Substitutions in a minibinder against a Deinococcus NUDIX hydrolase

We started from a 90-residue minibinder that laid its second and third helices against a NUDIX hydrolase from Deinococcus.

Target sequence: MYANVHLILERDGQLLLLLRQNTGYADGQYALVAGYVDEGQSSTAAAVTEAREEAGLDLCADDLDLVHITHLQDERGESRYGLFFRPRTWTGQPVNLEPQYCAGLHWFRPDDLPTTMIPYVRHALTLALQGVPYSEWGFSPPHRAPQDSGALQ

Starting binder sequence: MTLVEEMRDGLARAYRLYAAEVKATGRADQIHRELLFRMKNEIEWLARMIAAGGRPSAEEIAYAMRMFKKFMRKFRSRYRYLRRVRRARR

In silico complex, binder last:
Amino acid sequence: MYANVHLILERDGQLLLLLRQNTGYADGQYALVAGYVDEGQSSTAAAVTEAREEAGLDLCADDLDLVHITHLQDERGESRYGLFFRPRTWTGQPVNLEPQYCAGLHWFRPDDLPTTMIPYVRHALTLALQGVPYSEWGFSPPHRAPQDSGALQ
Amino acid sequence: MTLVEEMRDGLARAYRLYAAEVKATGRADQIHRELLFRMKNEIEWLARMIAAGGRPSAEEIAYAMRMFKKFMRKFRSRYRYLRRVRRARR
């Protein structure tokens, strides 16, 4: 079990997305500015750090609203919590500071998000913008009862 | 020792820790796999520039070092966590 943080950066009615490349996960797909929470690091400190390192933005941890949580399970049964923060206010011009791992930073309207966005991130972002606080992704369907009443494994 | 050689030595040490964790748990940690992949990319990016007869600029070297150090820091943090969890389950 681990956590990652995502930043919903809004300006002039648009959301900042990044195009992933050469990361080893979801390359060629759009995502939010995001990163894993390190051992001994708070989630708001992780969000501030990733914004600075990936986009050159100096956010204030006290301005970060937690607006959504996704409980995610991958196909190997490993799980994480995705924490989605929205700063109430922020300044500065985003700059792509990790060009080997980010092909570009791009602005999108919330009603025109790219179809090439990471599916669980797009789902969580859509719910967050609607004020929905929680989602789950990638959990198996409930087991059907066995015909002979055998216990589930 | 050159910068590329130092980075390769560091990556080799990280792979050995990763392999030991896989042996101990039977699981290949996804965070470790992503970080190892990125650290390898930094080394290969610099090596390709040098092999093409180029001389990396001070800015290019600083970028590669910053990224490699970031990924190694995150790798070690994750390794300490996974080892702590494994000991606690004993």

Nothing here was measured: the structures were computed, and each change in binding is a model's judgment of the interface.

The binder's second helix ran from target Y2 and Y36, past the target's N22 to Y25 loop, to target Q100 and Y101. The third helix also met that last pair, and turned lysines and arginines toward the target's acidic D38, E39, E50, E53 and E98. Each mutant was made from the best design so far, which we will call the reference.

We begin with F37H, in the second helix, where phenylalanine had rested on target N22, T23 and G24. Its predicted binding was judged about equivalent to the reference's, and the starting design stayed. Histidine only grazed those residues, so a smaller ring was apparently enough.

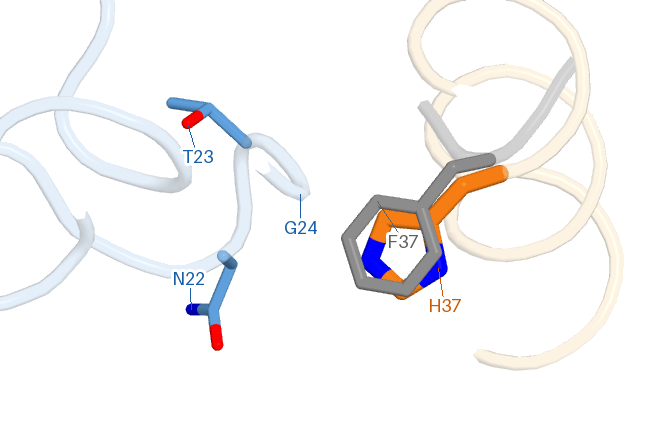
F37H is shown beside target N22, T23 and G24, with the old side chain gray, the new one orange and target residues blue. Each close-up shows one of several predicted models, with close polar atoms joined by dashes; the text counts only contacts that most of the models share.

R38D reversed a charge in the same helix. The arginine had packed against and hydrogen bonded with target T23 and Y101, while sitting near the positive target R20. The substitution was predicted to hurt binding and was dropped. The mutant could not be placed reliably on the target, so we have no contacts to explain why.

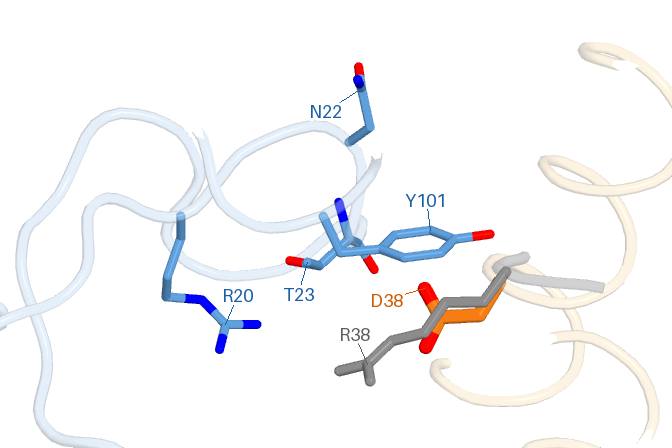
R38D is shown with target R20, N22, T23 and Y101.

E42D shortened a second-helix glutamate that had leaned on target Y101 and hydrogen bonded to it. Modelled binding was better than the reference's, and this mutant became the reference. Aspartate kept both contacts and added a backbone hydrogen bond with that tyrosine, against which binder N41 now packed too. The shorter side chain probably let the helix settle closer to the loop.

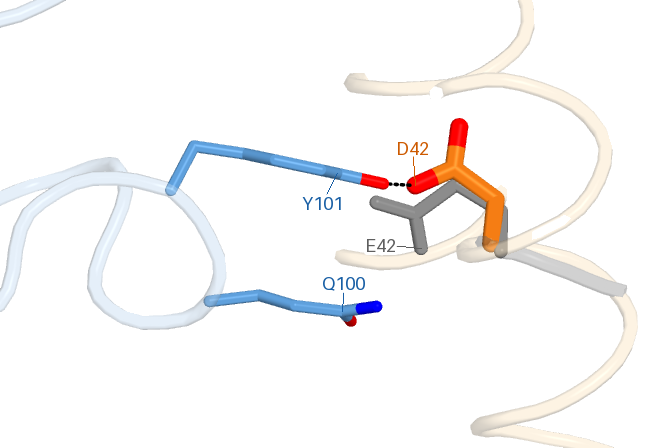
E42D is shown with target Q100 and Y101.

F37Y added a hydroxyl to the ring lying on target N22, T23 and G24. Once it was made, the computed interaction was roughly preserved, and the reference stood. Tyrosine covered the same residues, which suggests that the ring did the work and the hydroxyl added little.

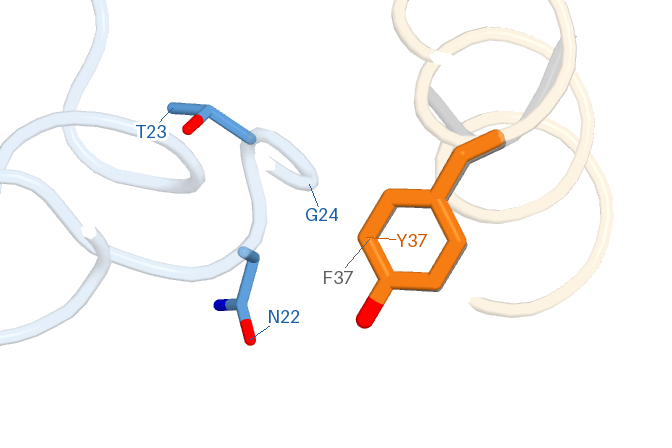
F37Y is shown with target N22, T23 and G24.

W45L replaced a second-helix tryptophan that had lain against target Q100. Predicted binding resembled that of the reference, which kept its tryptophan. Leucine also packed against the glutamine, so in this design a smaller hydrophobic group seemed to serve.

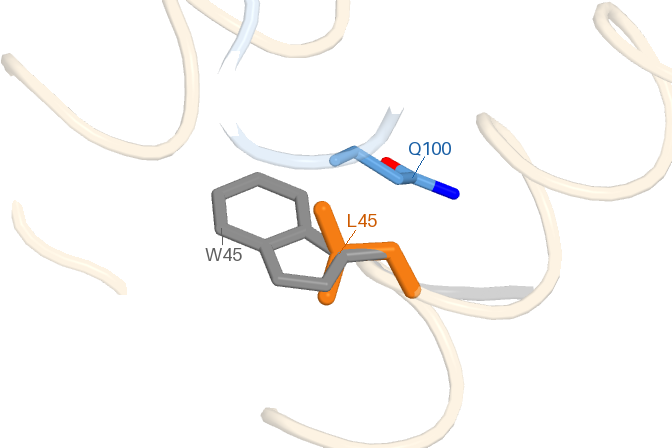
W45L is shown with target Q100.

K70V takes us to the third helix, where the lysine had formed salt bridges with target E50, E53 and E98. This mutant was predicted to engage the target far less strongly than the reference, and was discarded. Valine found no lasting contact, and binder N41, D42 and Y63 lost contacts with target Q100 or Y101. A short, neutral side chain presumably left the acidic cluster without its counter-charge.

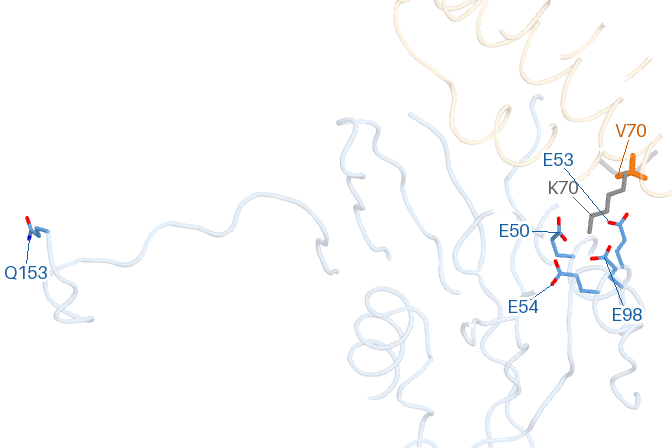
K70V is shown with target E50, E53, E54, E98 and Q153.

R66K, a helical turn away, changed an arginine that had hydrogen bonded to the backbone of target L97. Its modelled binding was judged worse, and arginine stayed. Lysine held no steady contact, binder K70 lost its bridge to target E50, and the contacts gained with E42D disappeared. Charge alone seemed insufficient, perhaps because that backbone bond needed arginine's longer reach and guanidinium group.

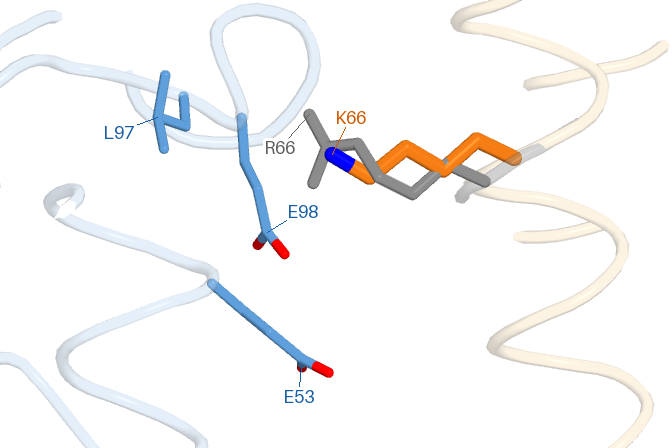
R66K is shown with target E53, L97 and E98.

R66W put a large ring in place of that same arginine, the partner of target L97. This was predicted to hurt binding and was not kept. Tryptophan lay against target E53 instead, while binder R38, N41 and D42 lost contacts. The new packing apparently could not replace the hydrogen bond.

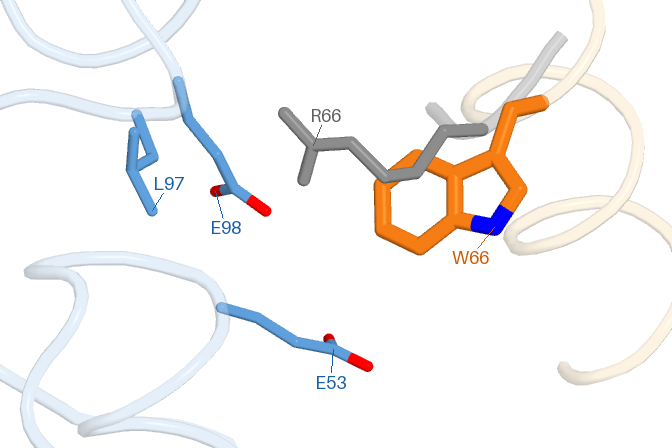
R66W is shown with target E53, L97 and E98.

K70N exchanged the lysine bridging target E50, E53 and E98 for a neutral amide. Computed binding was far worse than the reference's, so lysine remained. Like valine, asparagine made no persistent contact, suggesting that polarity was no substitute for length and positive charge.

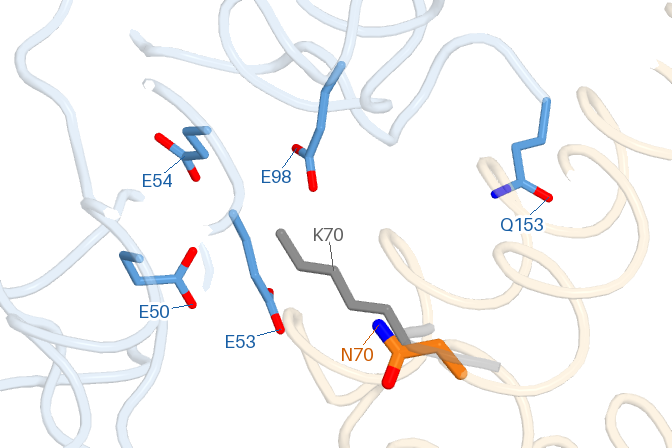
K70N is shown with target E50, E53, E54, E98 and Q153.

R73Q altered a third-helix arginine that had paired with target D38 and E53. Once it was made, the predicted interaction was undermined, and the reference was unchanged. Glutamine held neither acid, and second-helix contacts with target T23 and Y101 fell away. The missing charge was the likely cause.

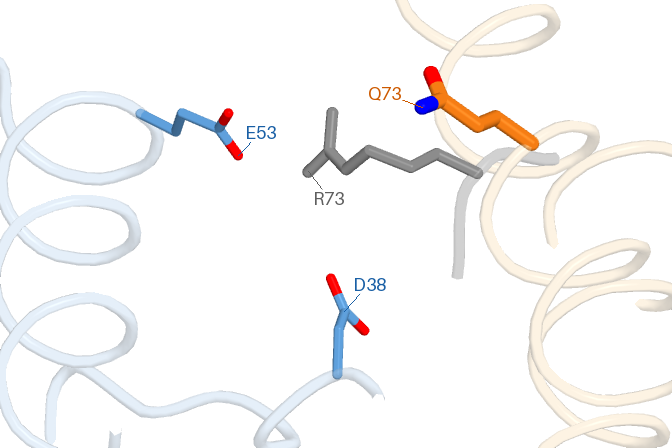
R73Q is shown with target D38 and E53.

I31P lay near the start of the second helix, where isoleucine had packed against target Y2 and Y36. Predicted binding far surpassed that of the reference, and this mutant, also carrying E42D, took its place. Proline touched the same tyrosines, but its neighbour, binder Q30, now lay on target Y25, hydrogen bonded to target Y36 and made a backbone hydrogen bond with target E78. Some contacts were lost, including binder R73's bridge to target D38. Proline restricts the backbone and often suits a helix's first turn, so it may have held Q30 in position.

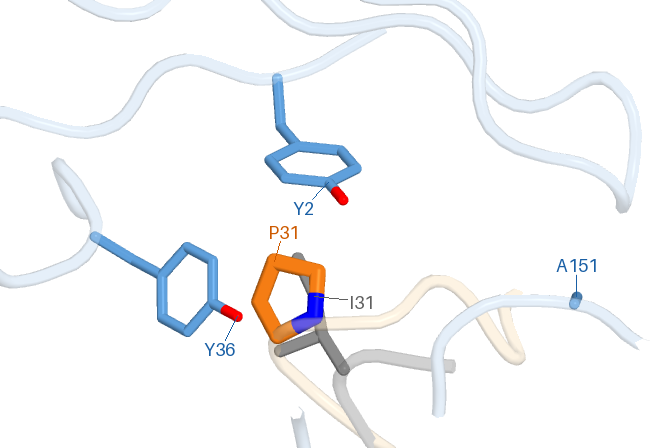
I31P is shown with target Y2, Y36 and A151.

F71R replaced a third-helix phenylalanine that had rested on target Y101. The mutant was predicted to engage the target far less strongly than the new reference, and was set aside. Arginine hardly reached the tyrosine, and binder Q30, R33 and D42 lost polar contacts. A flexible, charged side chain probably could not supply the nonpolar surface that the ring had offered.

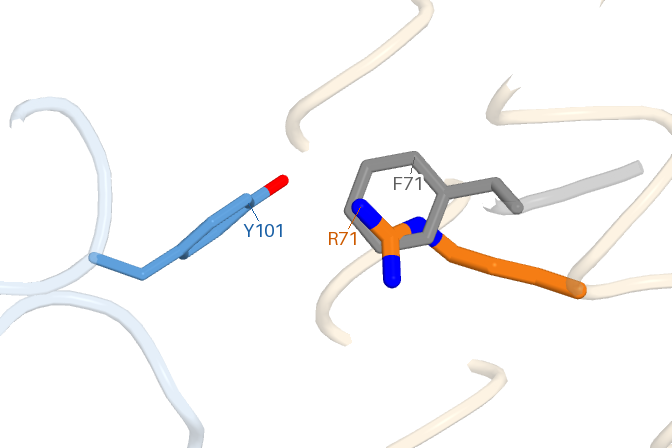
F71R is shown with target Y101.

P31L put leucine where proline had sat against target Y2 and Y36. Its computed binding was judged far worse, and proline stayed. Of those tyrosines, leucine kept only Y36, and binder Q30 lost the contacts it had gained with proline. Both leucine and isoleucine had now trailed proline, which points to backbone shape more than hydrophobic bulk.

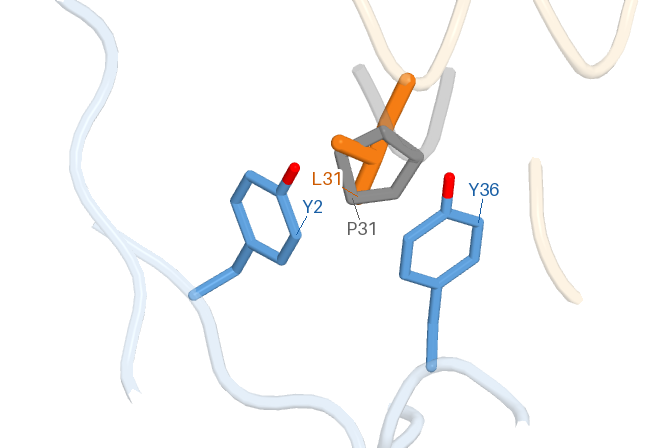
P31L is shown with target Y2 and Y36.

Y81M changed a tyrosine late in the third helix that had leaned on target E39. In the prediction it neither clearly helped nor hurt binding, and it was not carried forward. Methionine only brushed the glutamate, while binder K74 gained a salt bridge with target D38. Either the packing mattered little or the new bridge made up for it.

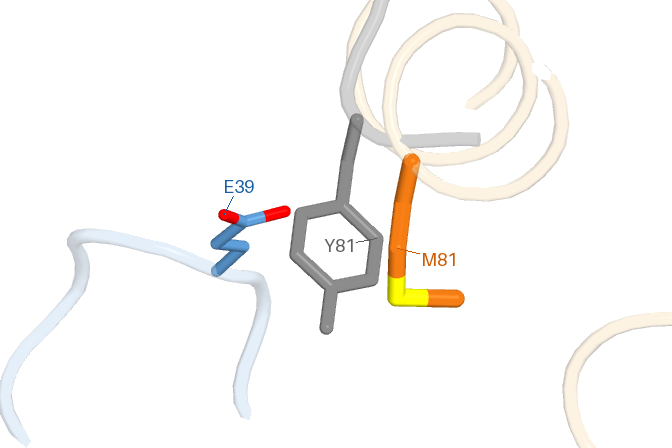
Y81M is shown with target E39.

K74V replaced the third-helix lysine that had formed a salt bridge with target E50. Predicted binding was far worse than the reference's, and lysine was retained. Losing a charge beside the acidic patch is a plausible reason, but the modelled complex was too uncertain to show what happened.

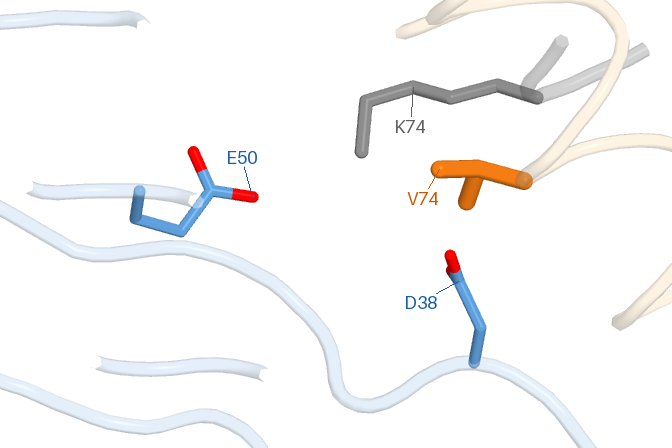
K74V is shown with target D38 and E50.

R66Y returned to the arginine that, in this reference, both packed against target L97 and hydrogen bonded to its backbone. With this substitution the modelled interaction was severely undermined, and the reference stood. Tyrosine merely skimmed target E53, and binder D42 and W45 lost hydrogen bonds to target Q100. As with lysine and tryptophan, losing the link to target L97 seemed to loosen contacts along that loop.

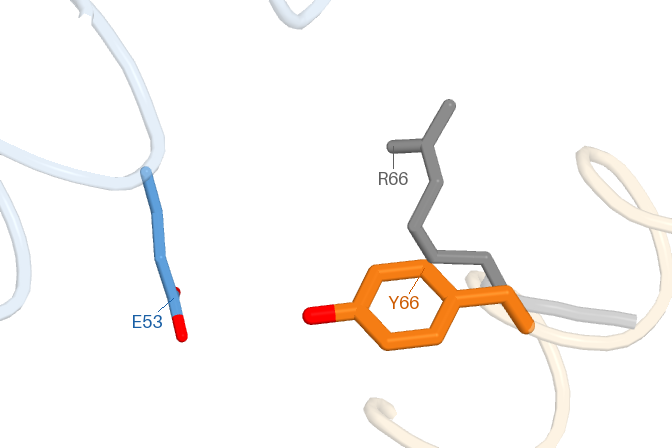
R66Y is shown with target E53, with the old binder laid onto the new pose.

F37S put serine in place of the phenylalanine covering target N22, T23 and G24. Predicted binding trailed the reference's by a wide margin, so phenylalanine remained. Serine had no stable contact, and hydrogen bonds from binder D42 and W45 to target Q100 were lost. Since histidine and tyrosine had been tolerated in earlier references, this loop probably favored a flat ring.

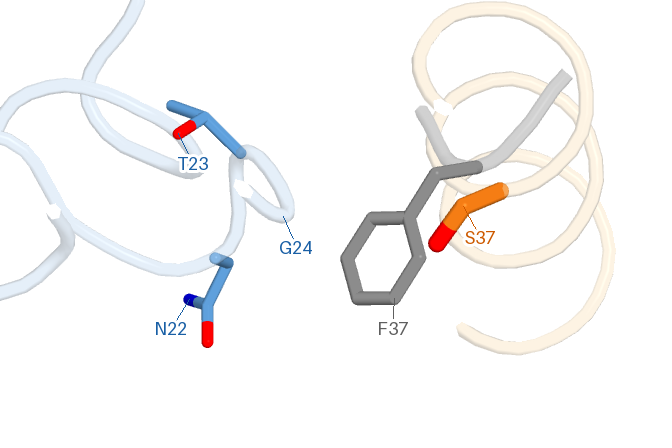
F37S is shown with target N22, T23 and G24.

W45F changed the tryptophan that by now hydrogen bonded to target Q100 as well as packing against it. The mutant was predicted to engage the target far less strongly, and was dropped. Phenylalanine kept the packing but could not donate the hydrogen bond, and the distant binder Q30 lost its hold on target Y25, Y36 and E78, although other contacts appeared. Leucine could not donate that bond either, but it had been tolerated in a reference that lacked it. The difference may therefore lie in the surrounding design or in side-chain shape, and these mutants cannot tell us which.

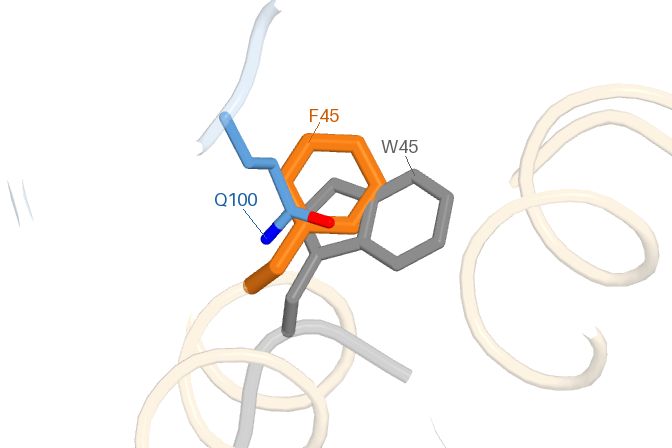
W45F is shown with target Q100.

The best design overall carried I31P and E42D, and was predicted to bind far better than the start, with a confidently modelled interface.

Final binder sequence: MTLVEEMRDGLARAYRLYAAEVKATGRADQPHRELLFRMKNDIEWLARMIAAGGRPSAEEIAYAMRMFKKFMRKFRSRYRYLRRVRRARR

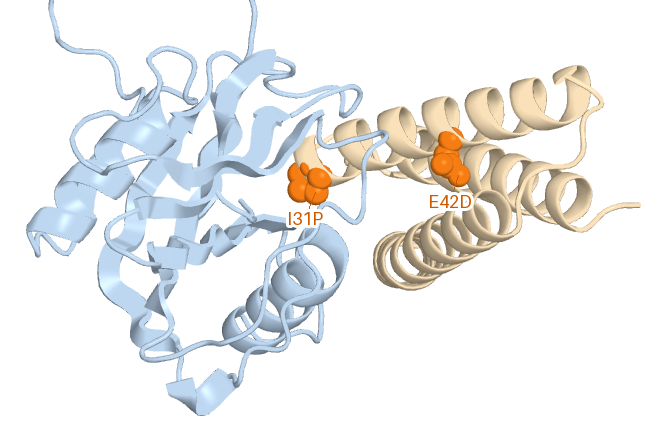
The final complex is shown with the target pale blue, the binder pale orange and the I31P and E42D side chains as orange spheres.

So what did this target want from a binder? In the third helix, the predictions favored long, positive side chains at binder positions 70, 73 and 74, facing target E50, E53 and E98. They favored arginine specifically at 66, reaching the backbone of target L97, and phenylalanine over arginine at 71, against target Y101. In the second helix, they favored proline at 31 beside target Y2 and Y36, a ring at 37 over the target's N22 to G24 stretch, and the shorter acid, aspartate, at 42 beside target Y101. Tryptophan was the safest choice at binder position 45, while position 81 tolerated methionine.

The predictions argued against neutral residues at binder positions 70, 73 and 74, lysine or aromatic rings at 66, leucine at 31, serine at 37, aspartate at 38 and phenylalanine at 45. They also showed why it pays to look beyond the substituted side chain, since the largest predicted gain came with new contacts made by the residue next door.